Interviewer: The target is a HigA family addiction module antidote protein: MTTIQGVDPKMIANNLEPAFPTHPGVILKEEIEYRGISQCKLAEQMGIAYSALNEILNGRRPLTEKTALLFEAALGVEVEPLLSLQTRFNIRKMREDVLFQERLNSIRVVYHVNK

The starting minibinder is: SPEDLRERLRFLLQLAIAIHDGAPPAEILRILQSMYAFAKKTGDEHLIRFAEEQAKEHGFEVEELDAN

Where do they meet?

Designer: The binder's first helix lies across a hydrophobic patch formed by target Ile27, Val77, Pro81, Leu82 and Leu85, bordered by Glu31, Tyr34, Glu78 and Arg88. All structures and binding outcomes here are computed predictions, not laboratory measurements.

Interviewer: What do H46T and E61R do?

Designer: Binder His46, in the third helix, rests against target Tyr34, while Glu61, in a loop, has no lasting contact. Predicted affinity is essentially unchanged, so the parent sequence stays. Neither new residue engages the target, but binder Leu5 now meets Tyr34, perhaps compensating.

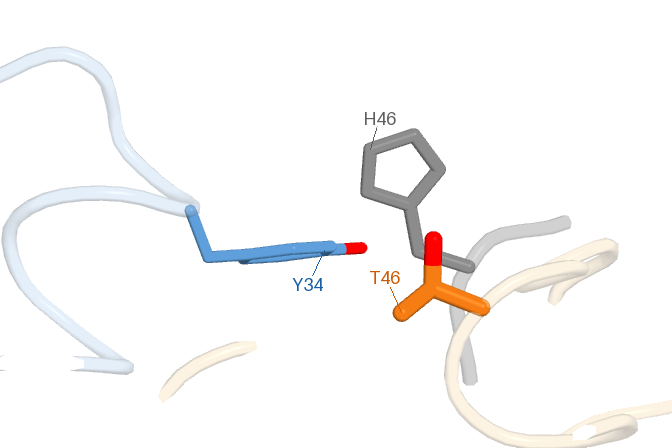
H46T beside target Tyr34, with the old side chain gray, the new one orange and target residues blue. Only one of the repeated predictions is pictured each time, with dashes for its possible hydrogen bonds; the text follows the consensus of the predictions, so the two can differ.

Interviewer: And R6Q with E57M?

Designer: Binder Arg6 hydrogen-bonds to the backbone of target Gly76; Glu57, in the third helix, makes no stable contact. The variant scores level with the parent sequence and is set aside. Gln6 only grazes target Gly76 and Glu78, and Met57 stays clear, so that hydrogen bond seems dispensable.

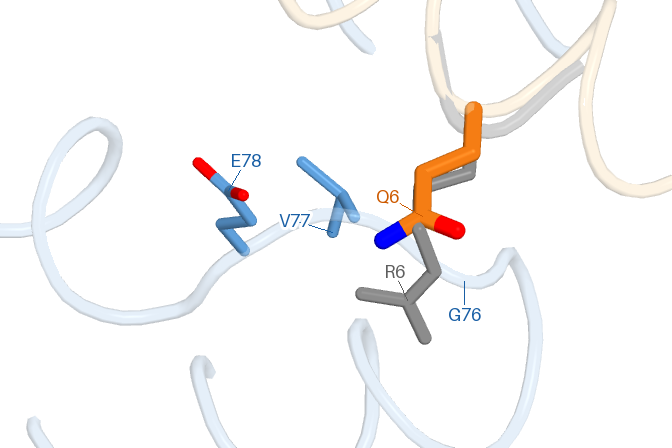
R6Q with target Gly76, Val77 and Glu78.

Interviewer: What about L9K?

Designer: Binder Leu9 sits against target Glu31 and Val77. Predicted affinity decreases sharply, and the mutation is dropped. No reliable pose emerges, probably because burying a charge here costs more than pairing with Glu31 could repay.

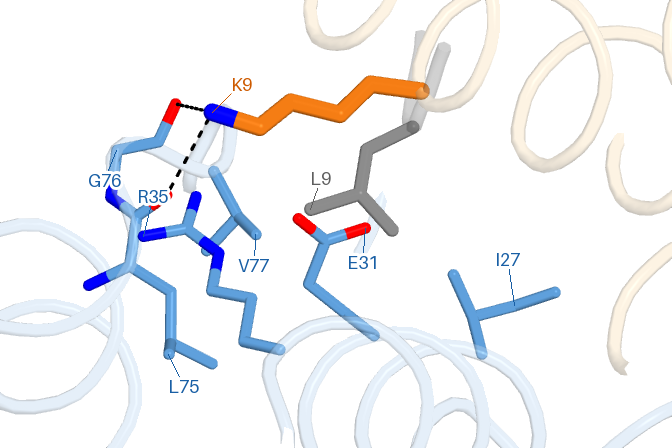
L9K among target Ile27, Glu31, Arg35 and Val77.

Interviewer: How do L12I and H46Q fare?

Designer: Binder Leu12 just brushes target Ile27 and Glu31, and His46 leans on Tyr34. This variant is predicted to bind more tightly and becomes the parent sequence. Gln46 keeps the Tyr34 contact, while binder Ile12, Leu15, Ala16 and Phe50 gather around target Phe20. Covering that ring plausibly helps, though neither mutation can be credited alone.

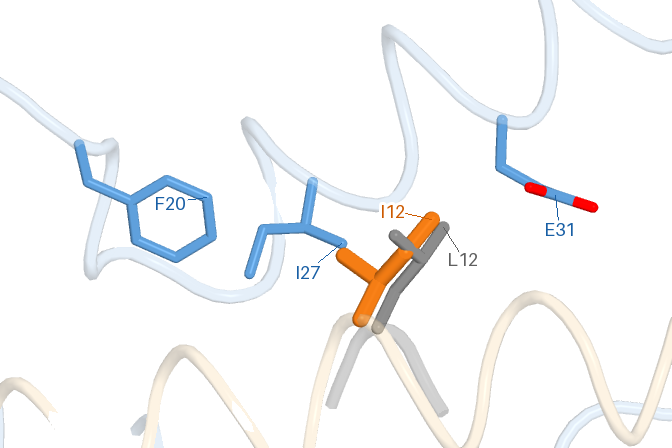
L12I near target Phe20, Ile27 and Glu31.

Interviewer: What happens with L13Y and H20Q?

Designer: Binder Leu13 nestles among target Ile27, Pro81 and Leu82; His20 lies against target Arg88 and hydrogen-bonds to its backbone. The modelled interaction gets much weaker, so both are rejected. Tyr13 additionally reaches target Leu85, and Gln20 bonds to the Thr22 backbone instead, but binder Ala16 loses its packing on Leu85 and Asp21 its packing on Arg88. Tyrosine may be too bulky here.

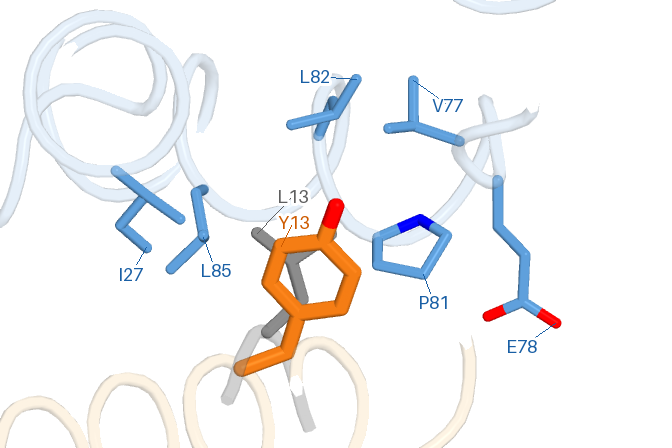
L13Y amid target Ile27, Pro81, Leu82 and Leu85.

Interviewer: And I17V?

Designer: Binder Ile17 touches target Leu85 and Arg88. The variant is predicted to bind worse, so isoleucine stays. Val17 meets target Pro81 and Leu85 but misses Arg88, and binder Leu15 leaves target Phe20. One carbon fewer probably underfills the space.

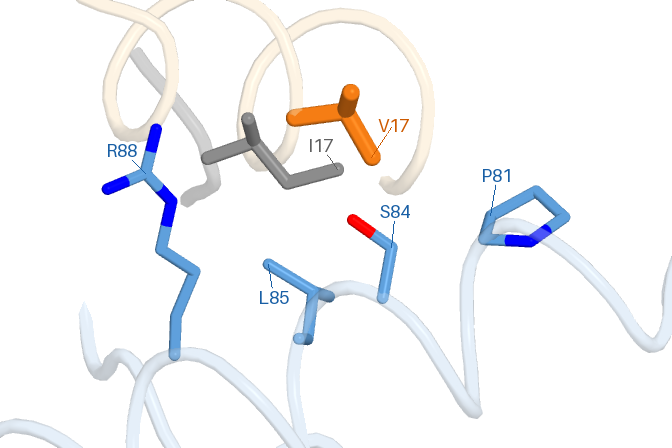
I17V with target Pro81, Leu85 and Arg88.

Interviewer: What about L5Y plus H20R?

Designer: Binder Leu5 lies on target Tyr34 and Arg35, and His20 on Arg88. The pair scores below the parent sequence and is discarded. Tyr5 keeps the same partners. Arg20 reaches target Thr22, Arg88 and Phe89 but comes close to Arg92, so charge repulsion may contribute.

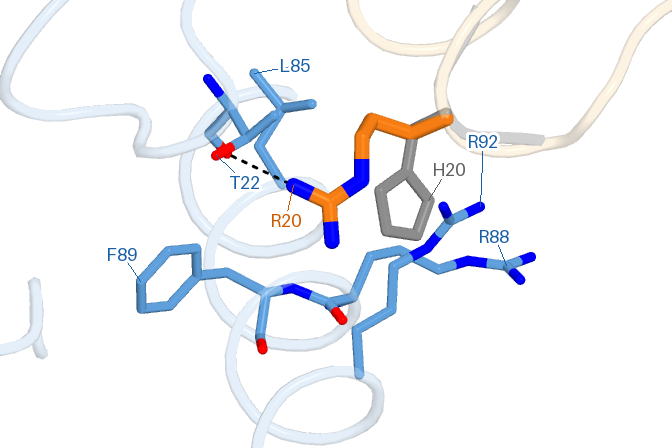
H20R near target Arg88, Phe89 and Arg92, with the old binder laid onto the new pose.

Interviewer: How about I12V and D21N?

Designer: Binder Ile12 contacts target Phe20, and Asp21 forms a salt bridge with target Arg88. Predicted affinity decreases steeply; neither is kept. Val12 still touches Phe20, but Asn21 offers only a neutral hydrogen bond, and binder Ile17 and Ile19 lose Arg88 and Phe20, respectively. Both the missing charge and looser packing could matter.

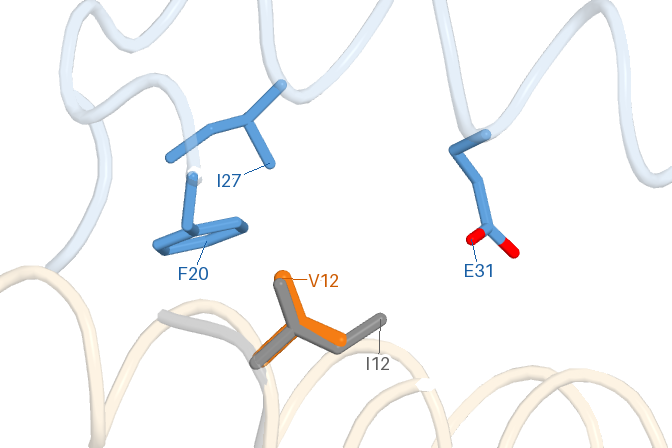
I12V beside target Phe20, Ile27 and Glu31.

Interviewer: What does H20I do?

Designer: Binder His20 has its packing and backbone hydrogen bond with target Arg88. The modelled interaction gets stronger, making this the parent sequence. Ile20 gives up the bond but nestles against target Arg88, Phe89 and Arg92. The ring and the arginines' carbon stems apparently suit a hydrophobic partner.

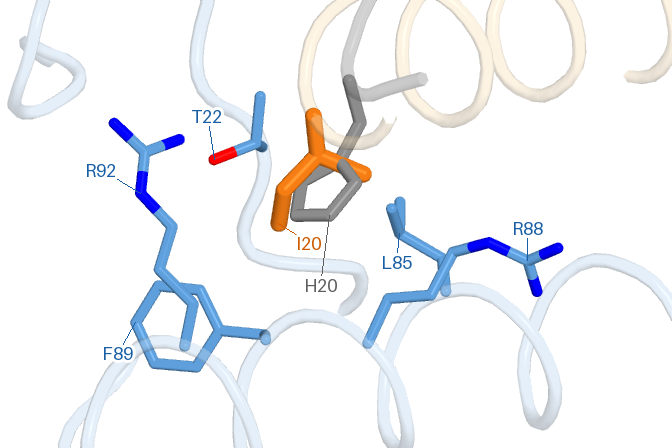
H20I with target Arg88, Phe89 and Arg92.

Interviewer: And R10L with I20M?

Designer: Binder Arg10 forms a salt bridge with target Glu78, and Ile20 has the partners just described. The variant is predicted to bind about as well, and the parent sequence stands. Leu10 rests on Glu78, Met20 adds target Thr22, and binder Arg6 loses its Gly76 bond. Gains and losses may cancel.

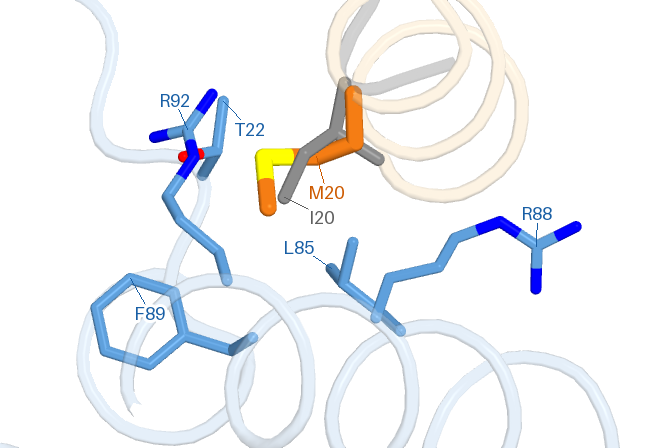
I20M near target Thr22, Arg88, Phe89 and Arg92.

Interviewer: What comes of L9H and D21E?

Designer: Binder Leu9 contacts target Glu31 and Val77, while Asp21 pairs with Arg88. This variant is predicted to bind far more weakly and is dropped. His9 and Glu21 keep those partners, salt bridge included, so contacts don't explain it. As with lysine, polarity at position 9 may be costly.

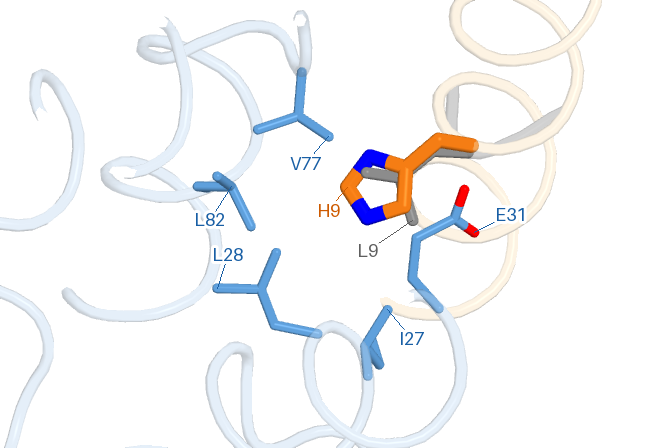
L9H among target Ile27, Glu31, Val77 and Leu82.

Interviewer: What about R6D and I17W?

Designer: Binder Arg6 touches target Gly76 and Glu78; Ile17 meets Leu85 and Arg88. The variant scores far below the parent sequence, which stays. Its placement is too uncertain to read contacts. Aspartate might repel Glu78, and tryptophan might not fit against the target helix.

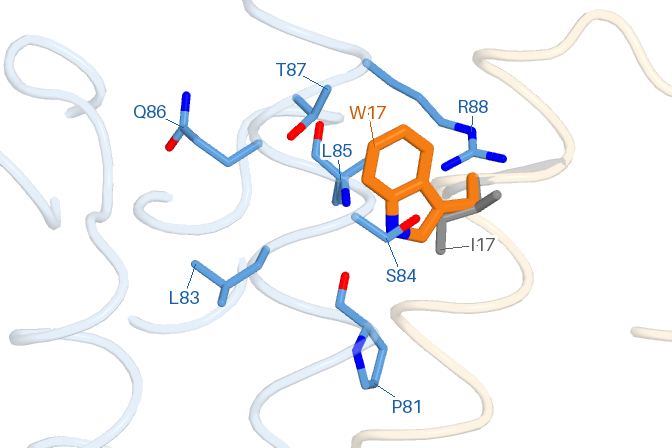
I17W near target Pro81, Leu85 and Arg88, with the variant laid onto the earlier design's pose.

Interviewer: And A16G?

Designer: Binder Ala16 sits against target Phe20 and Leu85. Predicted affinity hardly moves, and alanine is retained. Gly16 only skims those residues and target Thr22, suggesting the methyl group contributes little.

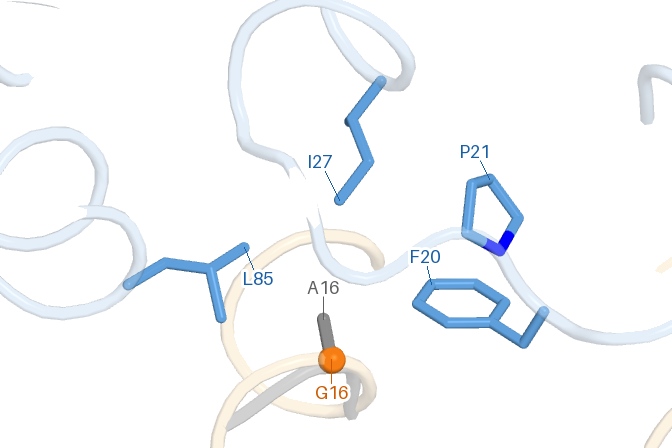
A16G with target Phe20, Pro21, Ile27 and Leu85.

Interviewer: How do D21L and E57F fare?

Designer: Binder Asp21 holds its salt bridge to target Arg88, and Glu57 has no regular partner. The modelled interaction gets far weaker, so neither carries forward. Phe57 finds target Ala19, and Leu21 still touches Arg88 but cannot pair with its charge, a plausible cause. Binder Ile17 also loses Arg88.

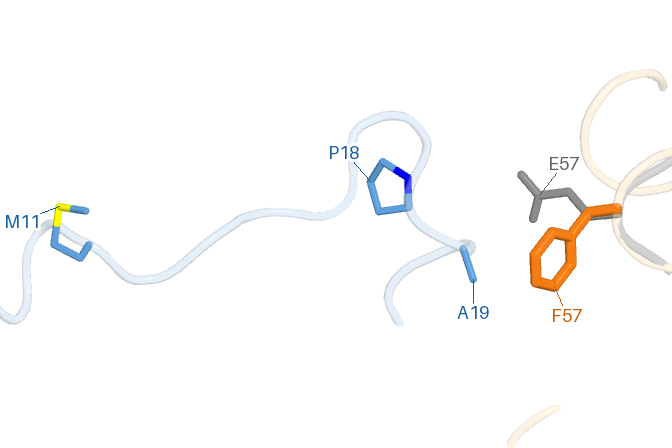
E57F near target Met11, Pro18 and Ala19.

Interviewer: What about A16I with E57Y?

Designer: Binder Ala16 lies on target Phe20 and Leu85, with Glu57 unengaged. The variant is predicted to bind much worse and is rejected. The pose shifts: Ile16 meets target Val7, Ile27 and Leu85, and Tyr57 hydrogen-bonds to the backbone of target Ile12. Binder Ile12 and Leu15 lose target Phe20, and Ile17 loses Leu85. Either larger side chain could be displacing the helix.

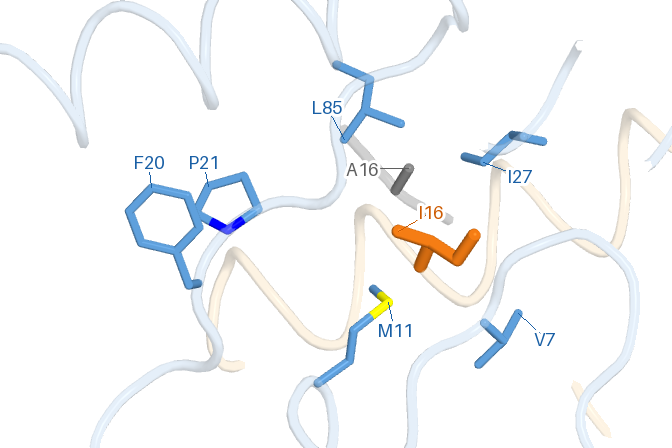
A16I among target Val7, Phe20, Ile27 and Leu85.

Interviewer: And L5M with R8A?

Designer: Binder Leu5 covers target Tyr34 and Arg35; Arg8 lies along Tyr34 and forms a salt bridge with Glu31. Predicted affinity decreases greatly, and both are discarded. Met5 keeps only Arg35, Ala8 loses its contacts, and binder Asp44 no longer hydrogen-bonds to Tyr34. Together they seem to loosen this end of the interface.

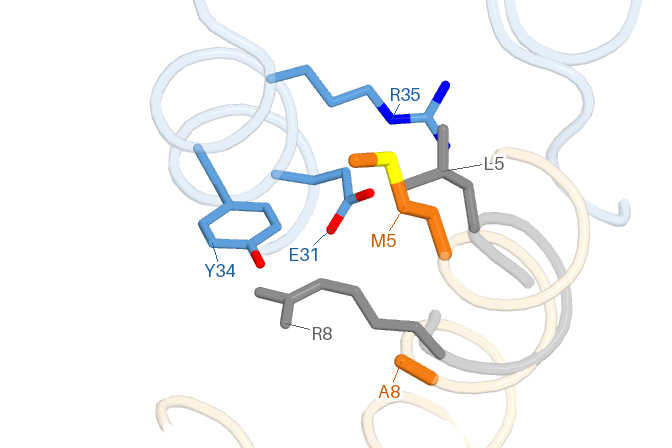
L5M and R8A with target Glu31, Tyr34 and Arg35.

Interviewer: What do I20M and E53R do?

Designer: Binder Ile20 contacts target Arg88, Phe89 and Arg92, while Glu53, in the third helix, has no lasting partner. The variant scores above the parent sequence and replaces it. Met20 spans target Pro21, Leu85, Arg88 and Arg92, and binder Ile19 gains Pro21. Arg53 makes no stable contact. Methionine's reach may help, but it brought no net gain alongside R10L, so the credit is uncertain.

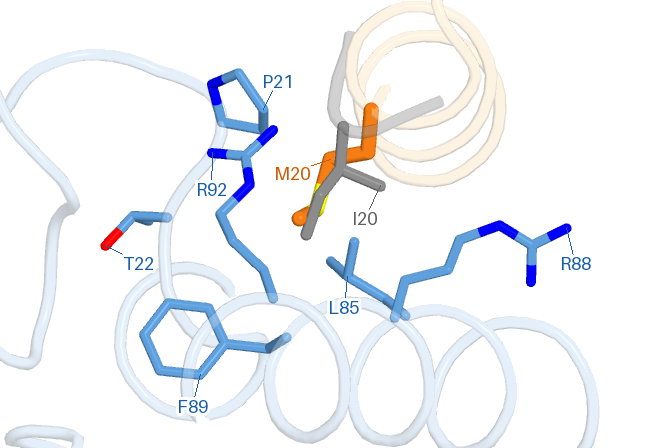
I20M with target Pro21, Leu85, Arg88 and Arg92.

Interviewer: Which design comes out best overall?

Designer: That last variant, carrying L12I, H20M, H46Q and E53R. It has a confidently modelled interface and is predicted to bind far more tightly than the start: SPEDLRERLRFILQLAIAIMDGAPPAEILRILQSMYAFAKKTGDEQLIRFAERQAKEHGFEVEELDAN

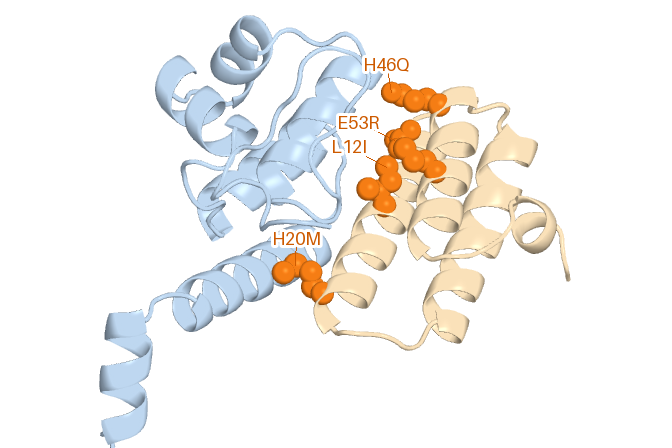
The whole final complex, with the target pale blue, the binder pale orange and side chains that differ from the start as orange spheres.

Interviewer: So what does this target want from a binder?

Designer: The predictions favor a hydrophobic face on the first helix, with binder Leu9, Leu13 and Ile17 covering the patch from target Val77 to Leu85, and Ile12, Leu15, Ile19 and Phe50 surrounding target Phe20. Position 16 appears best kept small, and position 20 suits isoleucine or methionine. At the edges, they favor binder Arg8 opposite target Glu31, Asp21 opposite Arg88, and Leu5 and Asp44 against Tyr34.

They argue against lysine or histidine at binder position 9, aromatic bulk at 13 or 17, valine at 17, positive charge at 20, and replacing Arg8 or Asp21. Only the warnings about Lys9 and Val17 rest on single mutations; the others are inferred from pairs.